Side-chain edits in a nanobody against a bacterial HTH cro/C1-type domain-containing protein

A binder at this site must cover exposed leucines while accommodating the glutamines, aspartates and backbone carbonyls around them. Burying hydrocarbon is favorable, but burying a polar group without a partner is costly. The target is a bacterial HTH cro/C1-type domain-containing protein, possibly one domain of it, and the binder is a nanobody (VHH). All structures and outcomes here are model predictions, not experimental measurements.

Target sequence: MNPFEIGKTLKSRRQLLGVDQQSLAQLSGVSVHTLSNIESGKGNPSLLVLGRLLDALGMELKVGIRNVG

Starting binder: QVQLVESGGGLVQPRGSLRLSCAASGFTLSTALVSWYRQAPGKEREMVSTILMVTLKTNYSDSVKGRFTISRDNAKNTVYLHMNSLKPEDTAVYYCNAKDRGQNPWGQGTQVTVSS

Co-folded model of the target and the binder:
């Protein structure tokens, strides 16, 4: 999954929950500027920053082994 | 008609406790971002605590972290602010706000006074 796909997914989840960027920033402790960059796919956030956003949105990051078939 | 009503404010001694209530009518809090703010005389309104009802994720300002707890009772359509170890600097009017989609109602506030 690339930064644009991750950013789009976060934005869609935020919008589904009815939360604007300012509110998510307040809830997650991540700046509005950083959040905007992440959602547009332009940021390169640390795992810690991404984790704060995911936690606030009720999401998780999973690392899996691909099926080789 | 959508409405938020705060209650539970009052005069309390230092190190005392209070529980504020924010009751919603005309809409449900179950999907809202519910926040407590406070405003002391001559100061700007500041966030105290917030809860996103769908995920139950909370956050607190540094000035109240460890002393205040935000909680909810969906059956009563109500959010609470449990305030412990109160200090004179906690004296303010406390406001409840609920943000959900196109709605952003505010309560009229409840006064909390911690005697010095």
């Amino acid at each position: 999954m690339n930064p644009f796909e991750i950013g789009k997914t976060l934005k869609s989840r935020r919008q589904l929950l009815g939360v604007d960027q300012q509110s998510l920033a307040q809830l997650s402790g991540v700046s509005v500027h950083t959040l905007s960059n992440i959602e547009s796919g332009k940021g390169n956030p640390s795992l810690l920053v991404l984790g704060r956003l995911l936690d606030a949105l009720g999401m998780e990051l999973k690392v899996g082994i691909r099926n080789v078939g | 008609q959508v409405q938020l009503v705060e209650s539970g404010g009052g005069l309390v001694q230092p190190r005392g406790s209070l529980r504020l209530s924010c009751a919603a009518s005309g809409f449900t809090l179950s999907t809202a971002l519910v926040s407590w703010y406070r405003q002391a005389p001559g100061k700007e309104r500041e966030m105290v605590s917030t809860i996103l009802m769908v995920t139950l994720k909370t956050n607190y300002s540094d000035s109240v972290k460890g002393r205040f707890t935000i909680s909810r009772d969906n059956a009563k359509n109500t959010v609470y602010l449990h305030m412990n170890s109160l200090k004179p600097e906690d004296t303010a009017v406390y406001y409840c706000n609920a943000k959900d989609r196109g709605q952003n109602p505010w309560g009229q506030g409840t006064q909390v006074t911690v005697s010095s």

Residues are numbered sequentially along each chain, not by an antibody scheme. Every edit is to the binder, and each round starts from the best design so far, called the baseline.

Round 1 makes T58S in CDR2, where the threonine only grazes target Leu27. The resulting complex is predicted to be tighter than the starting one, and the edit enters the baseline. Serine grazes Leu27 just as lightly, so the contacts do not explain the gain.

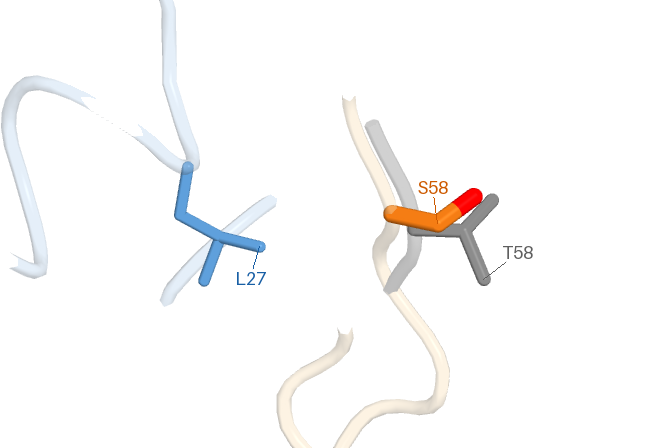
T58S beside target Leu27, with the old side chain in gray, the new one in orange and target residues in blue. Throughout, dashed lines are the polar contacts of just the one model drawn; the discussion ignores those that don't recur across predictions.

Round 2 makes L52Y in CDR2, replacing a leucine that rests against target Val19 and Leu27. Swapped into the baseline, the change severely impairs predicted binding and is dropped. No reliable pose emerges. One possibility is that the tyrosine hydroxyl finds no partner on this hydrophobic patch.

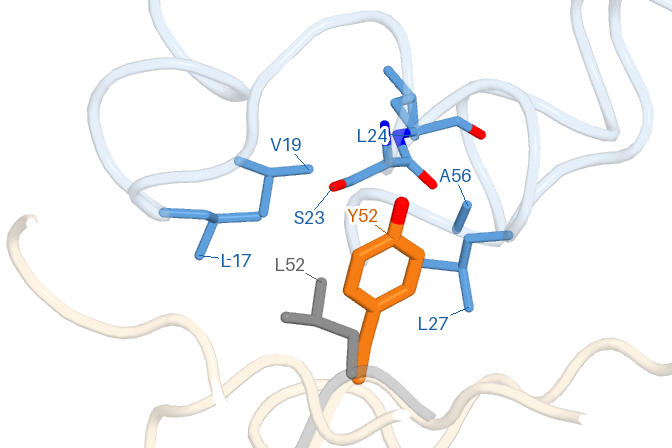
L52Y laid onto the earlier pose, with target Leu17, Val19, Ser23, Leu24, Leu27 and Ala56.

Round 3 makes T31S+V54S. Binder Thr31 in CDR1 brushes target Leu17, and Val54 in CDR2 packs against it. Predicted binding is judged equivalent, and the baseline stands. Ser31 has no persistent contact and Ser54 only skims Leu17, but binder Thr55 shifts onto that leucine, which may compensate.

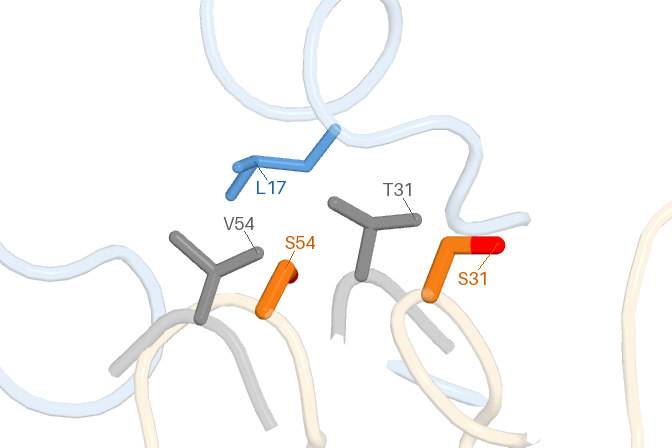
T31S+V54S near target Leu17.

Round 4 makes V54W, replacing the same valine against target Leu17. The variant is predicted to bind far worse and is discarded. It has no dependable pose, and the indole may simply be too large for this spot.

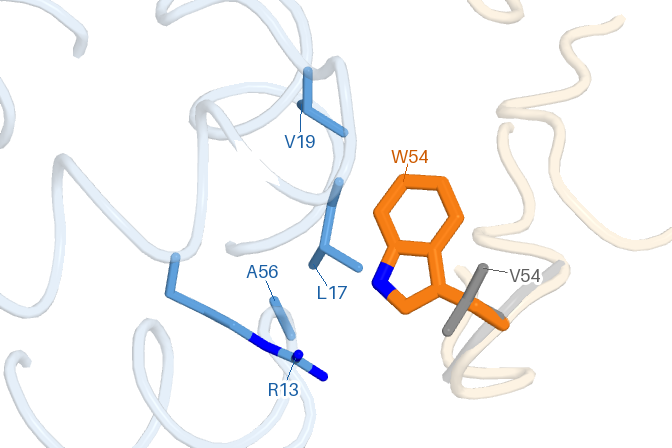
V54W laid onto the earlier pose, with target Arg13, Leu17, Val19 and Ala56.

Round 5 makes L33W+L52F. Binder Leu33 in CDR1 lies against target Ser23, and Leu52 against Val19 and Leu27. This binder is a much weaker predicted hit, and neither edit is kept. Trp33 spreads across target Val19, Ser23, Leu24 and Leu27, while Phe52 touches Leu17 and Val19 but leaves Leu27. The two rings may compete for space, though neither can be blamed alone.

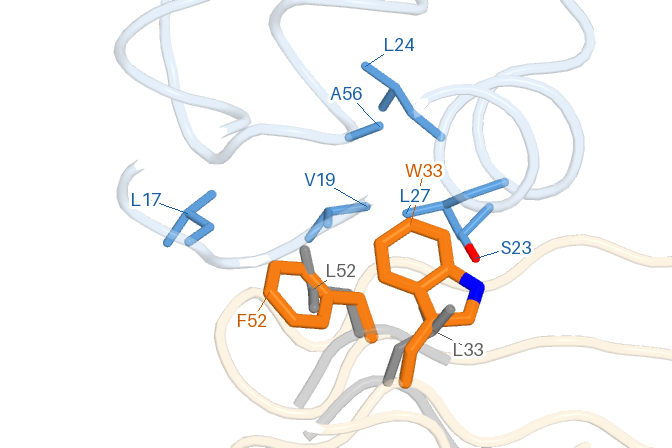
L33W+L52F with target Leu17, Val19, Ser23, Leu24, Leu27 and Ala56.

Round 6 makes K57Y in CDR2. The lysine lies along target Leu27 and Ala56 and forms a salt bridge with Asp55. The complex bearing K57Y is expected to be tighter, and it becomes the baseline. Tyrosine packs against all three residues, and binder Asn59 moves its hydrogen bond from the backbone of target Gln26 to that of Leu27. A flat ring covering nonpolar surface plausibly outweighs an ion pair that must compete with water.

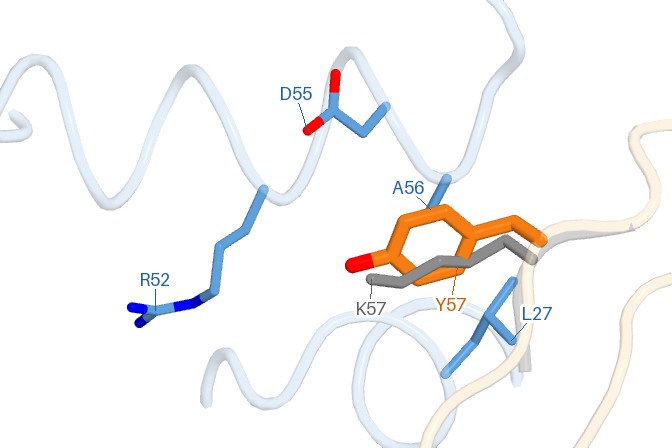
K57Y with target Leu27, Arg52, Asp55 and Ala56.

Round 7 makes R101P in CDR3, where the arginine lightly contacts the target from Gln15 to Gly18. The change is predicted to impair binding, so arginine stays. Proline packs against Gly18 alone. Its short, rigid ring cannot donate a hydrogen bond and may suit this stretch of the target less well than a long polar side chain.

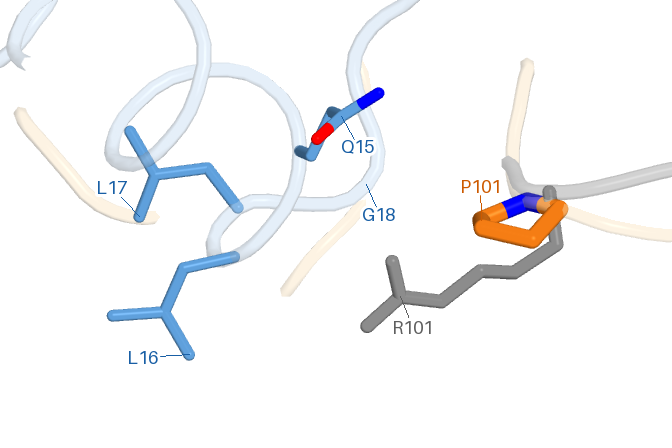
R101P beside target Gln15, Leu16, Leu17 and Gly18.

Round 8 makes V54E, again at the valine that packs against target Leu17. Compared with the baseline, its computed binding is equivalent, and it is not adopted. Glutamate keeps the Leu17 contact, presumably through its methylene groups, with the charge left in solvent.

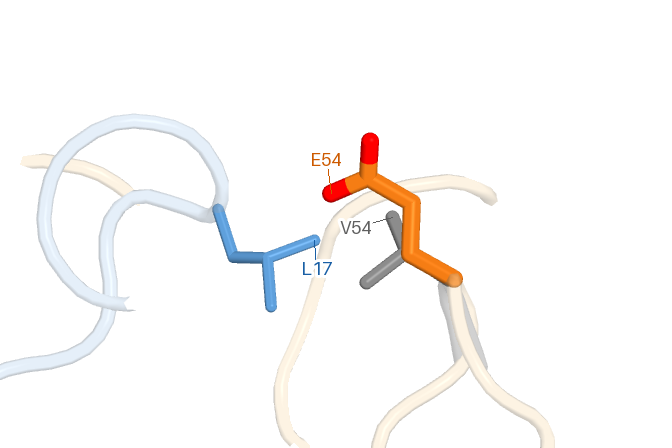
V54E beside target Leu17.

Round 9 makes Y57F, altering the ring that covers target Leu27, Asp55 and Ala56. The variant is expected to bind about equally, and tyrosine is retained. Phenylalanine touches the same residues, suggesting that the ring does the work and the hydroxyl adds little.

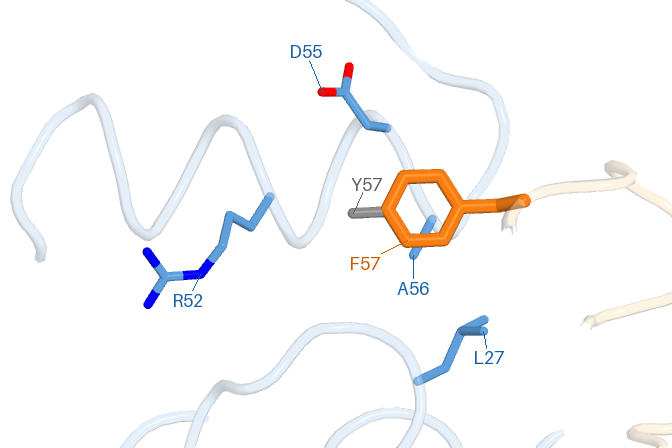
Y57F with target Leu27, Arg52, Asp55 and Ala56.

Round 10 makes L33Y+L52F. Binder Leu33 now contacts target Ser23 and Leu27, and Leu52 contacts Val19 and Leu27. The pair gives a stronger predicted hit, and both edits are carried forward. Tyr33 keeps the leucine's packing and adds hydrogen bonds to target Gln26 and the Ser23 backbone. Phe52 spans Leu17, Val19 and Leu27, while binder Val54 eases away from Leu17. Unlike the tryptophan of round 5, tyrosine may leave Phe52 enough room, but the credit belongs to the pair.

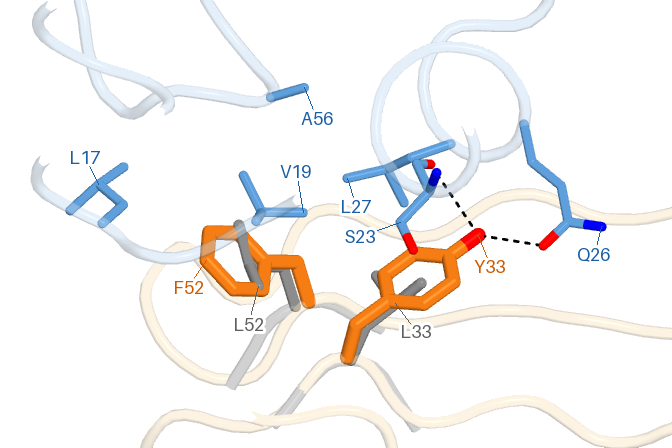
L33Y+L52F with target Leu17, Val19, Ser23, Gln26, Leu27 and Ala56.

Round 11 makes T50S in CDR2, where the threonine now leans on target Gln26. The complex is about the same in predicted strength, and the baseline is unchanged. Serine only brushes target Leu27, and binder Tyr33 loses its bond to the Ser23 backbone. Neither that bond nor the threonine's packing seems essential.

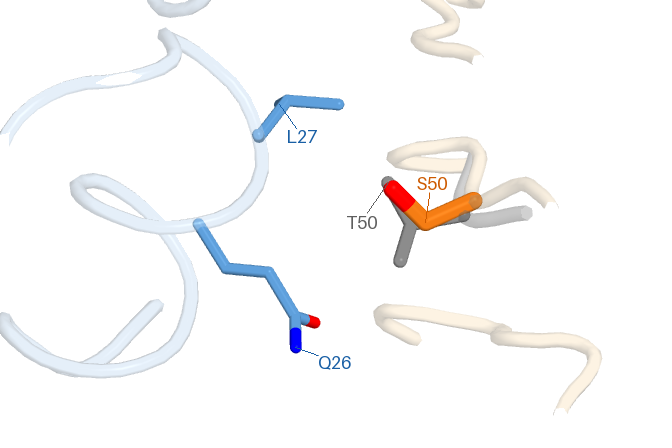
T50S with target Gln26 and Leu27.

Round 12 makes Y57W at the tyrosine over target Leu27, Asp55 and Ala56. The swap sharply reduces expected binding and is rejected. Tryptophan reaches the same residues, but binder Met47 and Thr50 lose target Gln26, and Asn59 loses its bond to the Leu27 backbone. The larger ring may push the neighboring surface out of register.

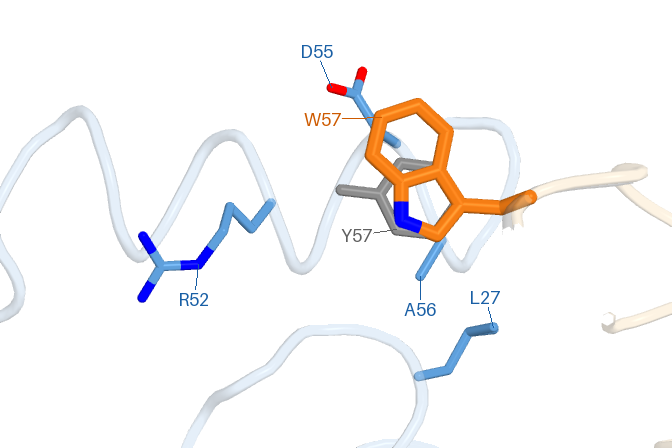
Y57W with target Leu27, Arg52, Asp55 and Ala56.

Round 13 makes Y57K, returning the original residue to that same patch of target Leu27, Asp55 and Ala56. Its predicted binding is judged worse, and tyrosine remains. The salt bridge to Asp55 returns, while binder Met47 and Thr50 come away from target Gln26. As in round 6, a six-membered ring appears more useful here than a charge.

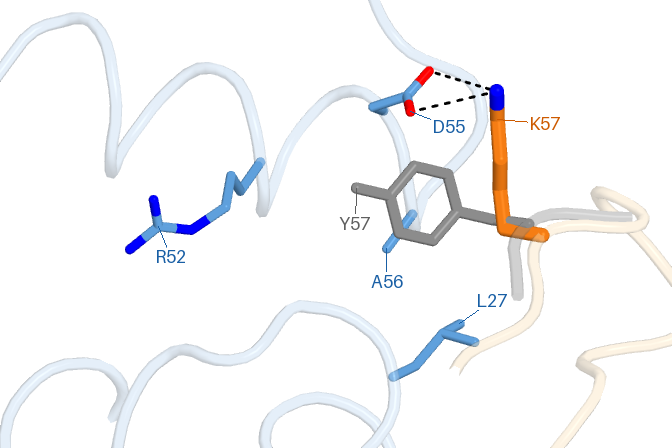
Y57K with target Leu27, Arg52, Asp55 and Ala56.

Round 14 makes Y33F. The tyrosine packs against target Ser23 and Leu27 and hydrogen-bonds to Gln26 and the Ser23 backbone. The variant is predicted to bind worse and is set aside. Phenylalanine packs against Val19, Ser23 and Leu27 but makes neither bond, and binder Arg101 loses a bond to the backbone of target Leu16. This hydroxyl, unlike the one at position 57, evidently contributes, perhaps chiefly through Gln26, given round 11.

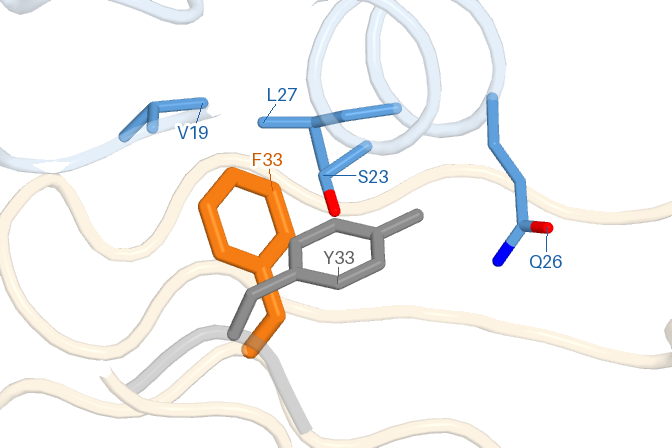
Y33F with target Val19, Ser23, Gln26 and Leu27.

Round 15 makes V54N, at a valine that now only skims target Leu17. This binder is a far weaker predicted hit, so valine is kept. Asparagine packs against Leu17 and hydrogen-bonds to its backbone. These contacts do not account for the loss, and polarity alone is a poor explanation, since earlier baselines tolerate serine and glutamate.

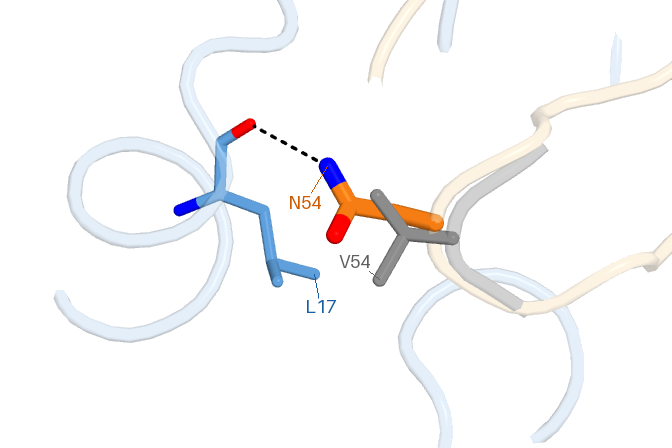
V54N beside target Leu17.

Round 16 makes N59S in CDR2. The asparagine hydrogen-bonds to the backbones of target Gln26 and Leu27 and packs against Leu27. The complex is predicted to be much looser, and the edit is not retained. Serine keeps only the Leu27 bond, and new contacts elsewhere, including a bond from binder Lys99 to target Ser23, do not make up the difference. The longer amide probably engages both backbone groups at this helix end in a way serine cannot.

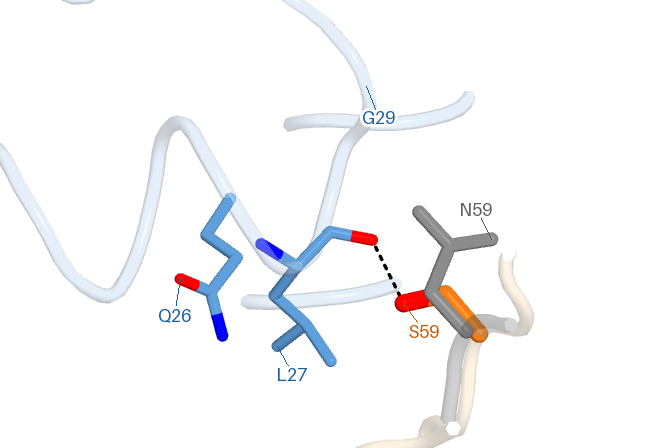
N59S with target Gln26, Leu27 and Gly29.

Round 17 makes T50Q+K99N. Binder Thr50 rests on target Gln26, and Lys99 in CDR3 forms a salt bridge with target Asp20. Together the changes greatly impair modelled binding, and the baseline stands. No trustworthy pose is found. Crowding at position 50, loss of the ion pair, or both could be responsible.

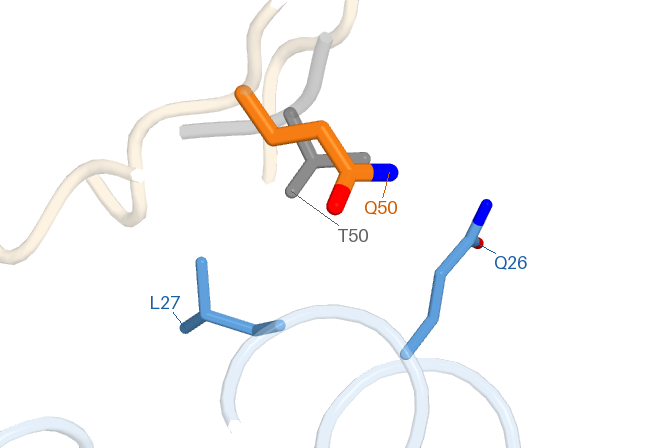
T50Q, from the T50Q+K99N variant, with target Gln26 and Leu27.

The best design overall is that of round 10, carrying L33Y+L52F+K57Y+T58S. It is predicted to bind far better than the starting binder, with moderate confidence in the modelled interface.

Final binder: QVQLVESGGGLVQPRGSLRLSCAASGFTLSTAYVSWYRQAPGKEREMVSTIFMVTLYSNYSDSVKGRFTISRDNAKNTVYLHMNSLKPEDTAVYYCNAKDRGQNPWGQGTQVTVSS

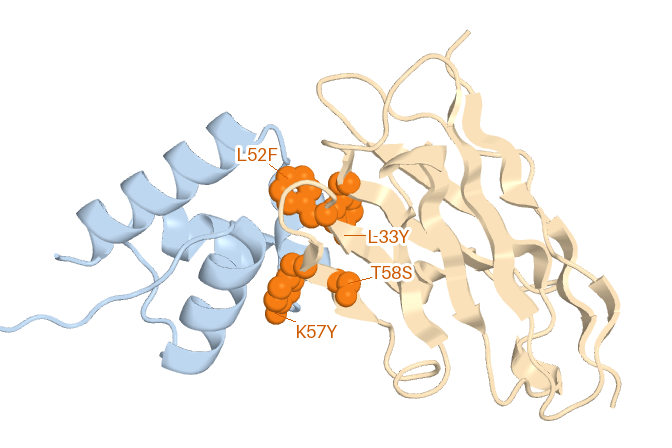
The whole final complex, with the target in pale blue, the binder in pale orange and side chains that differ from the start as orange spheres.

The predictions favor a binder that surrounds target Leu27 with six-membered aromatic rings. These are Tyr33, whose hydroxyl reaches target Gln26; Phe52, which also covers Leu17 and Val19 and is favored only as tested alongside Tyr33; and tyrosine or phenylalanine at position 57, over Asp55 and Ala56. Polar support should come from binder Asn59 at the target's Gln26 and Leu27 backbone and Arg101 near Leu16. Binder Lys99 against target Asp20 is also worth keeping, though it is never tested alone. Serine is preferred to threonine at position 58, and either serves at 50. Binder Tyr37 and Met47 contact target Gln26, and Thr55 bonds to the Ala56 backbone, but none is varied. The predictions disfavor tryptophan at 54 or 57, lysine at 57, phenylalanine at 33, tyrosine at 52, asparagine at 54, serine at 59, proline at 101, and the pairs L33W+L52F and T50Q+K99N.